Mutations in a helical minibinder against ribonuclease VapC

The target is ribonuclease VapC from an Acidobacteriota bacterium, a member of a family known as the toxins of bacterial toxin-antitoxin systems. The binding site is a mostly helical surface that mixes nonpolar, polar and charged side chains.

Target sequence: MFPGIRLQEGASNAVIIVDTSVLSRAFRRRRSGPDESTIQRALQELMASELPLGLPGVVLQEILSGIRSERQFEDLREMLLASFTILPATVSDHVEAARLKNTCERQGLNVSGIDCLIAVCAITGNHELLAVDDDFPAIARHAPLKMYQATA

Starting binder, 66 residues: DFSFDFAKAIFKAMLKRVLKTGNPKEQYKKVQKEADSIGKNIFGLTEEEIKILKEMLDKIYKKFEQ

Modelled complex:
Amino acid sequence: MFPGIRLQEGASNAVIIVDTSVLSRAFRRRRSGPDESTIQRALQELMASELPLGLPGVVLQEILSGIRSERQFEDLREMLLASFTILPATVSDHVEAARLKNTCERQGLNVSGIDCLIAVCAITGNHELLAVDDDFPAIARHAPLKMYQATA
Amino acid sequence: DFSFDFAKAIFKAMLKRVLKTGNPKEQYKKVQKEADSIGKNIFGLTEEEIKILKEMLDKIYKKFEQ
Repeated sequence: MFPGIRLQEGASNAVIIVDTSVLSRAFRRRRSGPDESTIQRALQELMASELPLGLPGVVLQEILSGIRSERQFEDLREMLLASFTILPATVSDHVEAARLKNTCERQGLNVSGIDCLIAVCAITGNHELLAVDDDFPAIARHAPLKMYQATA
Repeated sequence: DFSFDFAKAIFKAMLKRVLKTGNPKEQYKKVQKEADSIGKNIFGLTEEEIKILKEMLDKIYKKFEQ
């Protein structure tokens, strides 16, 4: 995996990738406990910093596939495409995601192939990942995945 | 509220990106329409929250026109 992972050459366009777990929490509009206050602070800092937001293609797909209304589907698609830089996966990203999943499983981690693809997208583009799921910090112990964290 | 704060942040980012196009008035009207539909149906915003959101977007657009 990590031998052969190369960062985007000349990239000054790093983004903060937002995972499905963050978006789905926002869309469900829950009055949650303290967990959401941490993510809310991170989002507030991110928006104040004017750092660009990124959305992996697979996250875009996951969000839209949950929308049954065609009108809502199209409205949400337009919003996401206008608000985020969409990050398509390369063939190499898919291969490295499979390798990452095997590496994690050898270490006793049960992680999804989709989470591994999201992680590889972040690694190869030298992006930071905002997520609420504990699987991503666990992946970060075995790969050069950078997590976005609120400073506070 | 997390959903309302996130909606405001996302629509602000969307508006700023689309205003840089060659059709800013058309894009602004589209964003206003999307705030109605997406705010209600996806974010679960109340009518008052949607009104506040649209007022925020209007202030941004008016400042852009100057």

At the outset, the binder's first helix lies across target residues Ala26, Leu43, Met47 and Met79, and its second runs past the target's Phe27, Gln72 and Asp75. All structures here, and all gains, losses and unchanged results, are estimates from computation rather than measurements. Each mutant alters the binder and is compared with the reference, the best design so far, which it replaces only if it improves on it.

Phe2Gln + Ile38Glu is a poorer predicted binder than the starting design. In the reference, binder Phe2 rests against the target's Arg25, Ala26, Ile39, Gln40 and Leu43, while Ile38, in the second helix, lies on target Asp75 and Met79. The mutant has no reliable pose, so its contacts are unknown. A glutamate beside Asp75 could be repelled, but the effects of the mutations cannot be separated.

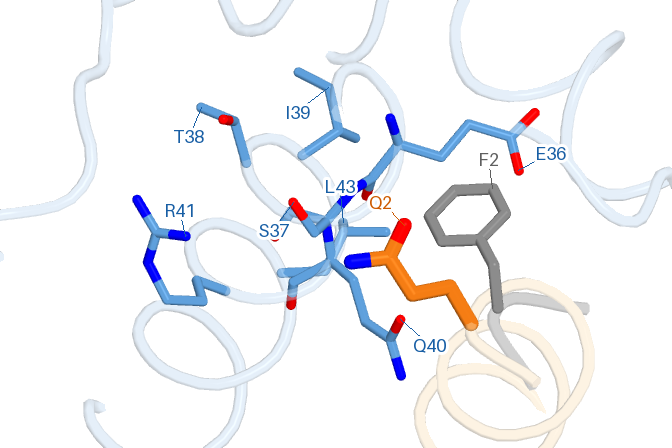
Phe2Gln near target Ile39, Gln40 and Leu43, with the mutant overlaid on the earlier pose; old side chains are gray, new ones orange and target residues blue. Here and below, any dashes link polar atoms that lie close in one sampled model; only those that persist from model to model count as bonds in the text.

Ile38Trp + Phe43Ile is expected to reduce affinity. Both original side chains touch the target's Met79, and binder Phe43 also meets target Phe27. The mutant cannot be placed with confidence. Although both replacements are hydrophobic, a bulky indole may crowd one position while isoleucine underfills the other.

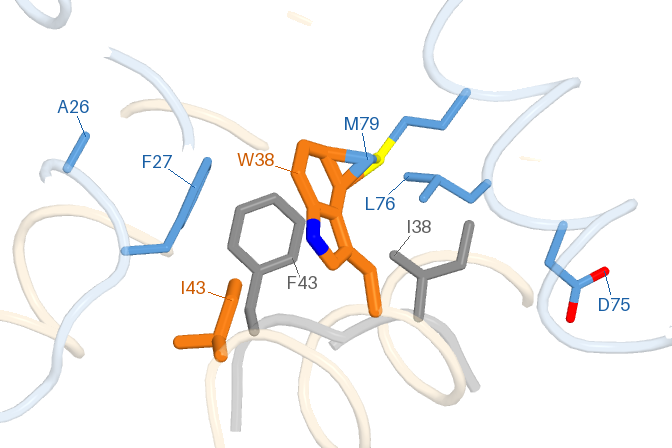
Ile38Trp and Phe43Ile with target Phe27, Asp75, Leu76 and Met79.

Glu34Ala + Ile42Val leaves predicted affinity about the same, and neither mutation is kept. Alanine removes a negative charge near the target's Glu78 and only grazes target Asp75 and Met79. Valine stays against target Phe27 but no longer reaches Gln72. As the pose shifts, binder Ile38 gains target Gln72 and Leu76, while binder Ser3 loses its hydrogen bond to the backbone of target Ala26. The gains and losses may simply cancel.

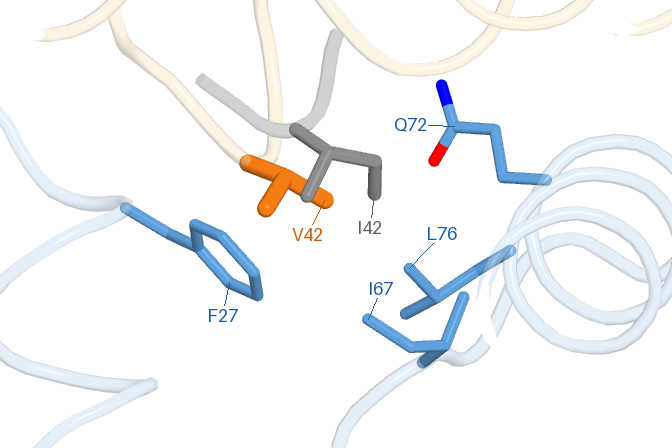
Ile42Val with target Phe27, Ile67, Gln72 and Leu76.

With Asp1His + Ser37His, predicted affinity is lower. The binder's N-terminal Asp1 forms a salt bridge with target Arg29, and its Ser37, in the second helix, hydrogen-bonds to target Asp75. No dependable pose emerges for the mutant. Histidine lacks aspartate's negative charge and is much larger than serine, so either interaction could suffer.

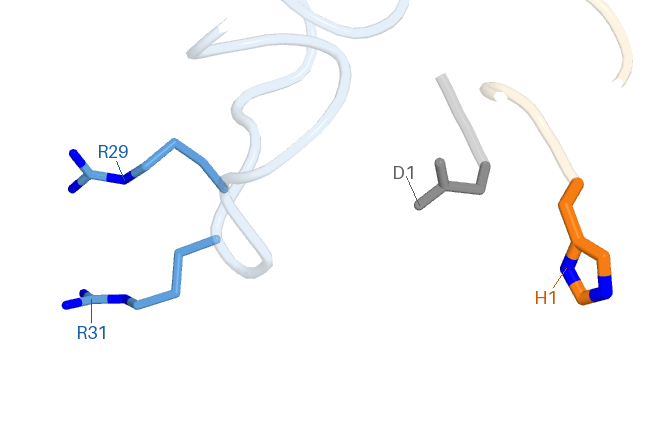
Asp1His with target Arg29 and Arg31.

Phe6Tyr + Phe43Val is predicted to destabilize the complex. Binder Phe6, in the first helix, sits among the target's Leu23, Ala26 and Leu43, a nonpolar setting that probably offers little to a tyrosine hydroxyl. Valine at binder position 43 removes the ring that spans target Phe27 and Met79. The mutant's placement is uncertain, so neither explanation can be checked.

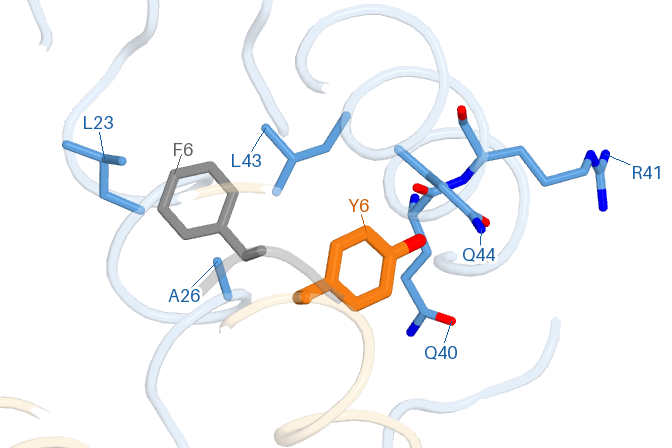
Phe6Tyr with target Leu23, Ala26, Gln40 and Leu43.

Ile38Val + Ile42Leu is a poorer predicted binder. In the reference, these isoleucines lie a helical turn apart and together cover the target's Phe27, Gln72, Asp75 and Met79. One mutation removes a methyl group and the other moves a branch, yet no trustworthy pose remains. This suggests that the second helix depends on side-chain shape as well as hydrophobicity.

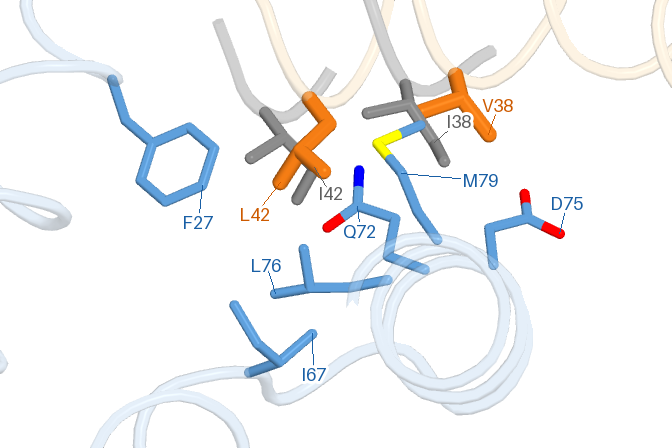
Ile38Val and Ile42Leu with target Phe27, Gln72, Asp75, Leu76 and Met79.

Ala13His + Met14Glu is expected to enhance affinity and becomes the reference. Binder Ala13, in the first helix, has no lasting contact with the target. Histidine reaches the target's Met47 and Ser83 and hydrogen-bonds to the Ser83 backbone, while Glu14 keeps methionine's contacts with target Met79 and Ala82. Binder Ile10 also gains target Met47. A ring offering both a flat face and polar nitrogens plausibly suits this mixed surface, though the histidine is not tested alone.

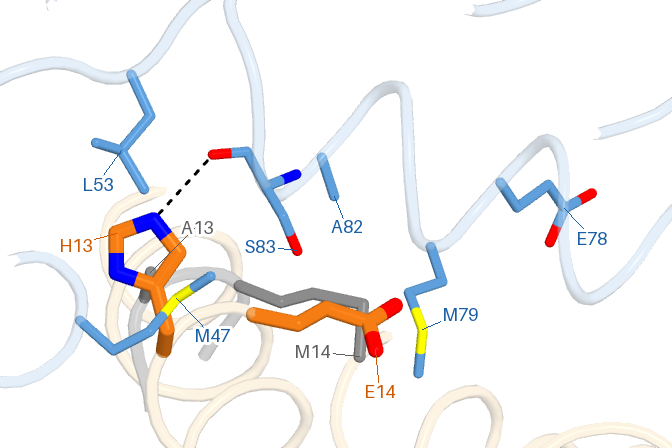
Ala13His and Met14Glu with target Met47, Met79, Ala82 and Ser83.

For Ile38Leu + Leu45Phe, predicted affinity is lower. Leucine retains the target's Asp75, Leu76 and Met79 but loses Gln72. In the loop after the second helix, binder Phe45 lies against target Arg29, which Leu45 only brushes, while binder Ser3 loses contact with that arginine. These modest exchanges do not clearly explain the decline.

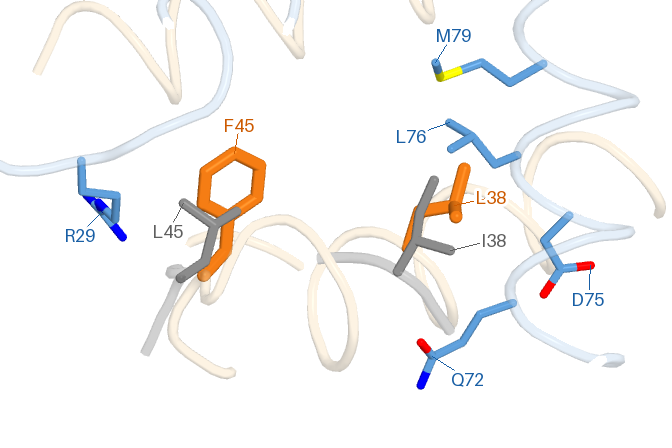
Ile38Leu and Leu45Phe with target Arg29, Gln72, Asp75, Leu76 and Met79.

Val31Leu + Ser37Arg is predicted to destabilize the complex greatly. Binder Val31, in the second helix, has no persistent target contact, whereas binder Ser37 sits against target Asp75 and hydrogen-bonds to it. Arginine might seem a natural partner for aspartate, but the mutant finds no convincing pose. The space may suit only a short side chain, or Leu31 may disturb the binder's own fold.

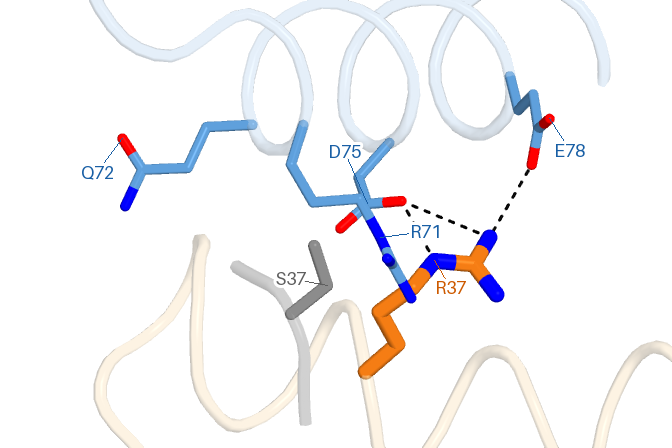
Ser37Arg with target Arg71, Gln72, Asp75 and Glu78.

Ser3Glu + Ile10Val is a much poorer predicted binder. In the reference's first helix, Ser3 touches target Arg29 and hydrogen-bonds to its backbone, and Ile10 contacts the target's Met47, Met79 and Phe84. The mutant's position is unresolved. Glutamate may be unable to replace serine's close approach to the backbone, but this pair does not reveal which mutation is responsible.

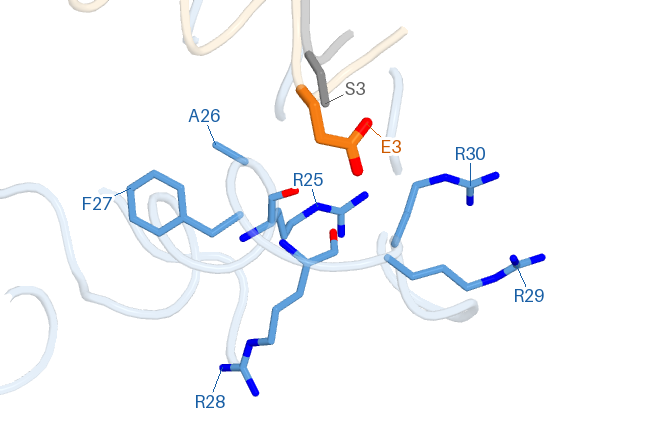
Ser3Glu with the target segment from Arg25 to Arg30.

Phe2Gln + Ile38Glu, now made in the reference carrying His13 and Glu14, is expected to reduce affinity sharply. Here binder Phe2 meets the target's Arg25, Ala26 and Gln40, and binder Ile38 meets target Gln72, Asp75, Leu76 and Met79. Once more no reliable pose results. Burying a carboxylate between an aspartate and nonpolar side chains is a likely cost.

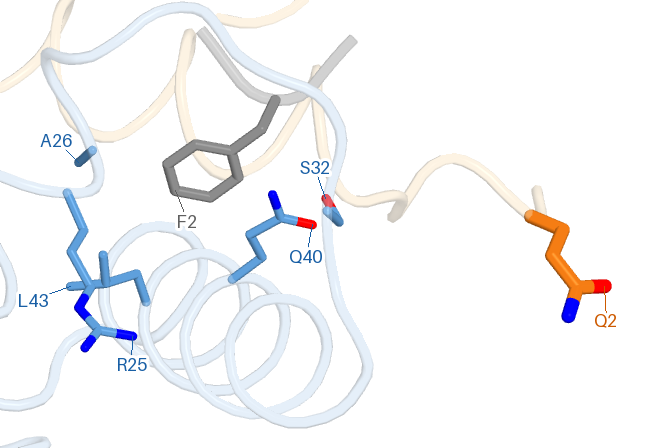
Phe2Gln near target Arg25, Ala26 and Gln40, with the mutant overlaid on the earlier pose.

With Phe2Val + Glu49Ala, predicted affinity is far lower. Valine shrinks the side chain facing the target's Arg25, Ala26 and Gln40, and alanine removes the carboxylate through which the binder's third helix forms a salt bridge with target Arg29. The mutant cannot be positioned reliably. Losing that bridge may matter, as may valine's inability to offer either a ring or a polar group.

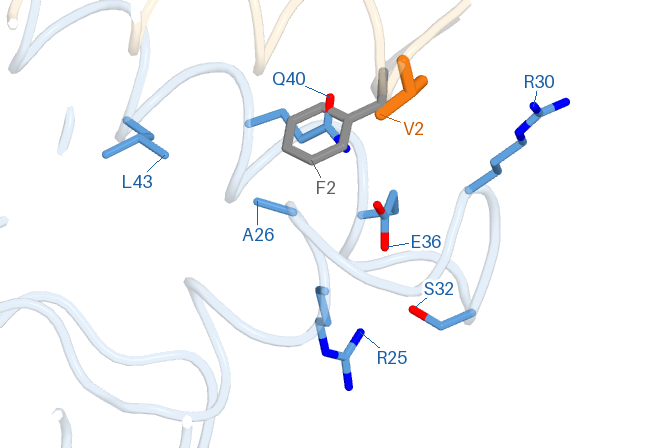
Phe2Val with target Arg25, Ala26, Gln40 and Leu43.

Ile38Glu + Glu49Gln is predicted to destabilize the complex severely, and its pose is likewise uncertain. Glutamine keeps the length of binder Glu49 but not the charge that pairs with target Arg29. Ile38Glu has now fared badly with different partner mutations, which strengthens the inference that an acid is unsuited to the patch around target Asp75, Leu76 and Met79.

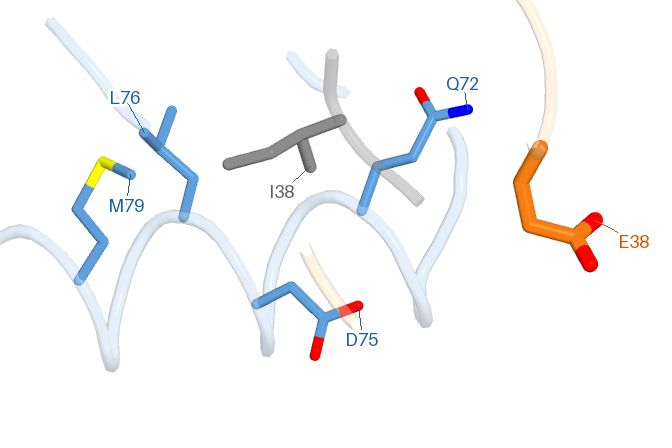
Ile38Glu near target Gln72, Asp75, Leu76 and Met79, with the mutant overlaid on the earlier pose.

Ile10Val + Glu14Met is a much better predicted binder and becomes the reference. Valine keeps the target's Met47 and Met79 but gives up Phe84. The restored methionine touches target Ser83 as well as Met79 and Ala82, and probably suits this largely nonpolar surface better than a carboxylate does. The pose shifts: binder Phe6 gains target Gln44, His13 reaches target Leu53, and Lys16 forms a salt bridge with target Glu50, while binder Asp1 and Ser3 part from target Arg29. Since Ile10Val fared badly alongside Ser3Glu, its effect evidently needs to be judged in context.

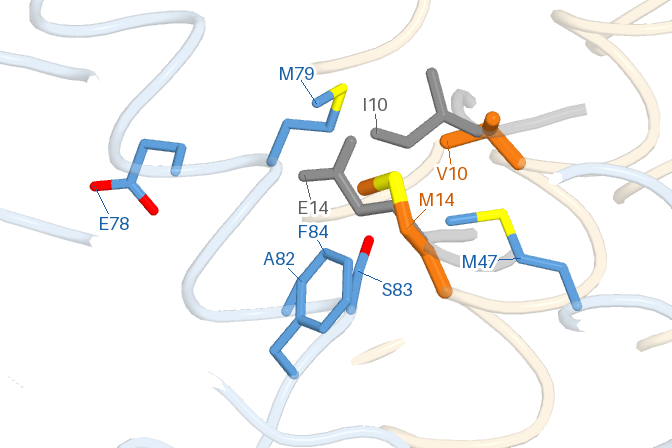
Ile10Val and Glu14Met with target Met47, Met79, Ala82, Ser83 and Phe84.

Lys40Asp + Asn41Gln is expected to reduce affinity greatly. In the second helix, binder Lys40 only skims target Arg29, and aspartate makes no sustained contact. Binder Asn41 touches the target's Arg71, hydrogen-bonds to Asp75 and makes backbone hydrogen bonds with Arg29 and Gln72, whereas the longer glutamine engages only Gln72. The pose moves, and binder Phe6, His13 and Met14 lose their recently gained contacts. A change in one helix thus appears to unsettle the other.

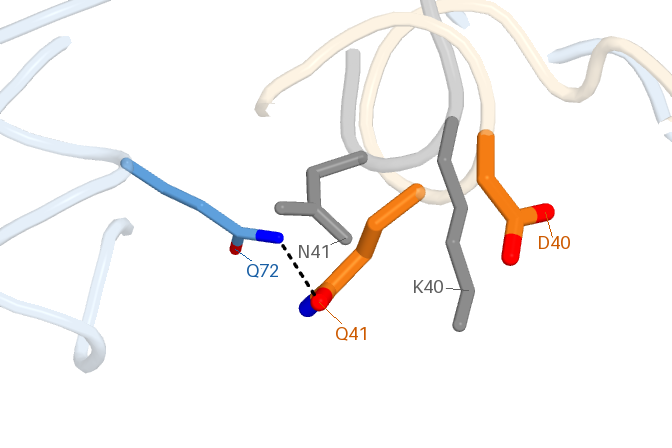
Lys40Asp and Asn41Gln with target Gln72, the earlier binder overlaid on the new pose.

His13Asp + Ser37Leu is a far poorer predicted binder, with no credible pose. Aspartate removes the ring that lies against the target's Met47, Leu53 and Ser83 and hydrogen-bonds to the Ser83 backbone. Leucine cannot reproduce the hydrogen bond from binder Ser37 to target Asp75. Either loss could account for the result.

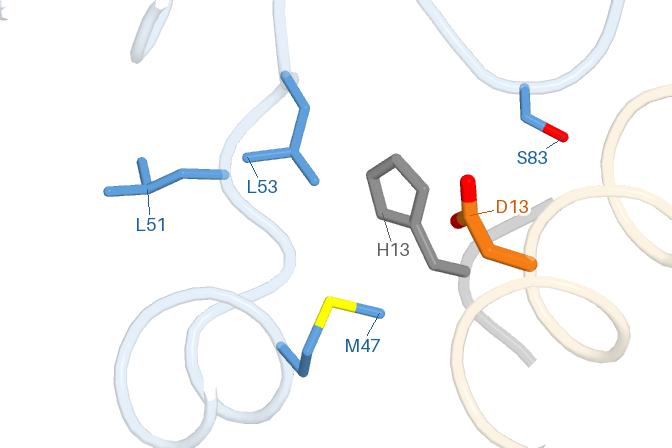
His13Asp with target Met47, Leu51, Leu53 and Ser83.

With Phe2Gln + Ser3Asn, predicted affinity is higher, and both mutations are kept. By this stage binder Phe2 touches only target Gln40, and Ser3 has no regular partner. Glutamine hydrogen-bonds to that Gln40, and asparagine lightly contacts it. Binder Ile42 gains target Met79, while Met14 loses target Ser83. An amide plausibly serves better than a ring with so little left to cover. The earlier declines with Phe2Gln may reflect the accompanying Ile38Glu, the different pose, or both.

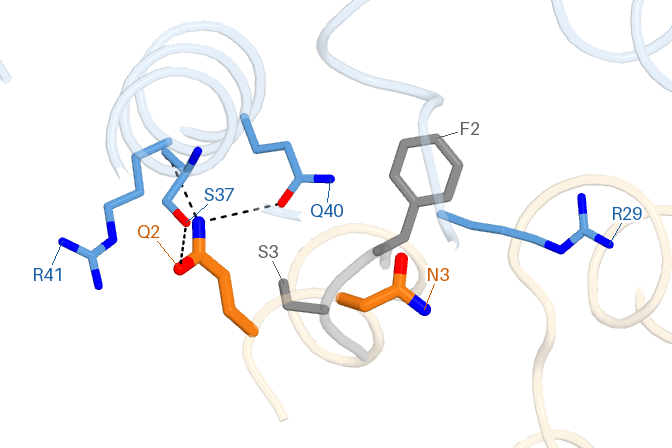
Phe2Gln and Ser3Asn with target Arg29, Ser37, Gln40 and Arg41, the earlier binder overlaid on the new pose.

This mutant is the best design overall. It differs from the start by Phe2Gln + Ser3Asn + Ile10Val + Ala13His, is a far better predicted binder, and has a confidently modelled interface.

Final binder: DQNFDFAKAVFKHMLKRVLKTGNPKEQYKKVQKEADSIGKNIFGLTEEEIKILKEMLDKIYKKFEQ

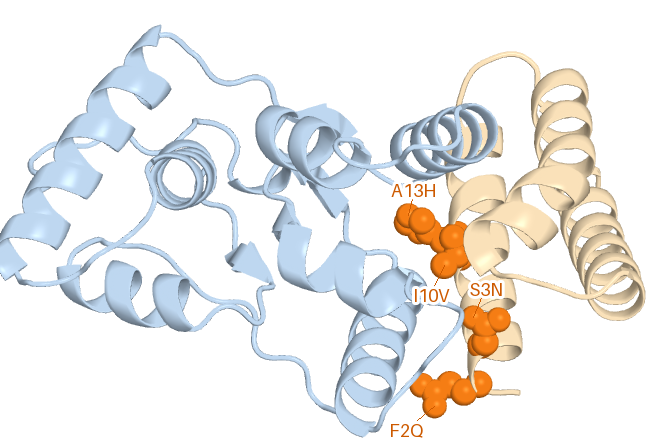
The final complex, with the target pale blue, the binder pale orange and side chains that differ from the start as orange spheres.

For this target, the predictions favor a closely fitted nonpolar core. Binder Phe6, Val10, Met14, Ile38, Ile42 and Phe43 cover the surface formed by the target's Phe27, Leu43, Met47, Leu76, Met79 and Ala82. Around it they favor polar groups of suitable reach: binder Gln2 at target Gln40, His13 at the target Ser83 backbone, Lys16 at target Glu50, and the short Ser37 and Asn41 at target Asp75. Binder Arg17, never mutated, hydrogen-bonds to the target backbone at Leu81, Ala82 and Phe84, and to Thr85.

The predictions disfavor mutants with any tested replacement for binder Ile38, especially an acid, as well as those with larger residues at binder positions 37 or 41, tyrosine at 6, aspartate at 13, aliphatic residues at 43, or no charge at 49. Because every mutant carries a pair of mutations, these preferences remain inferences about the individual positions.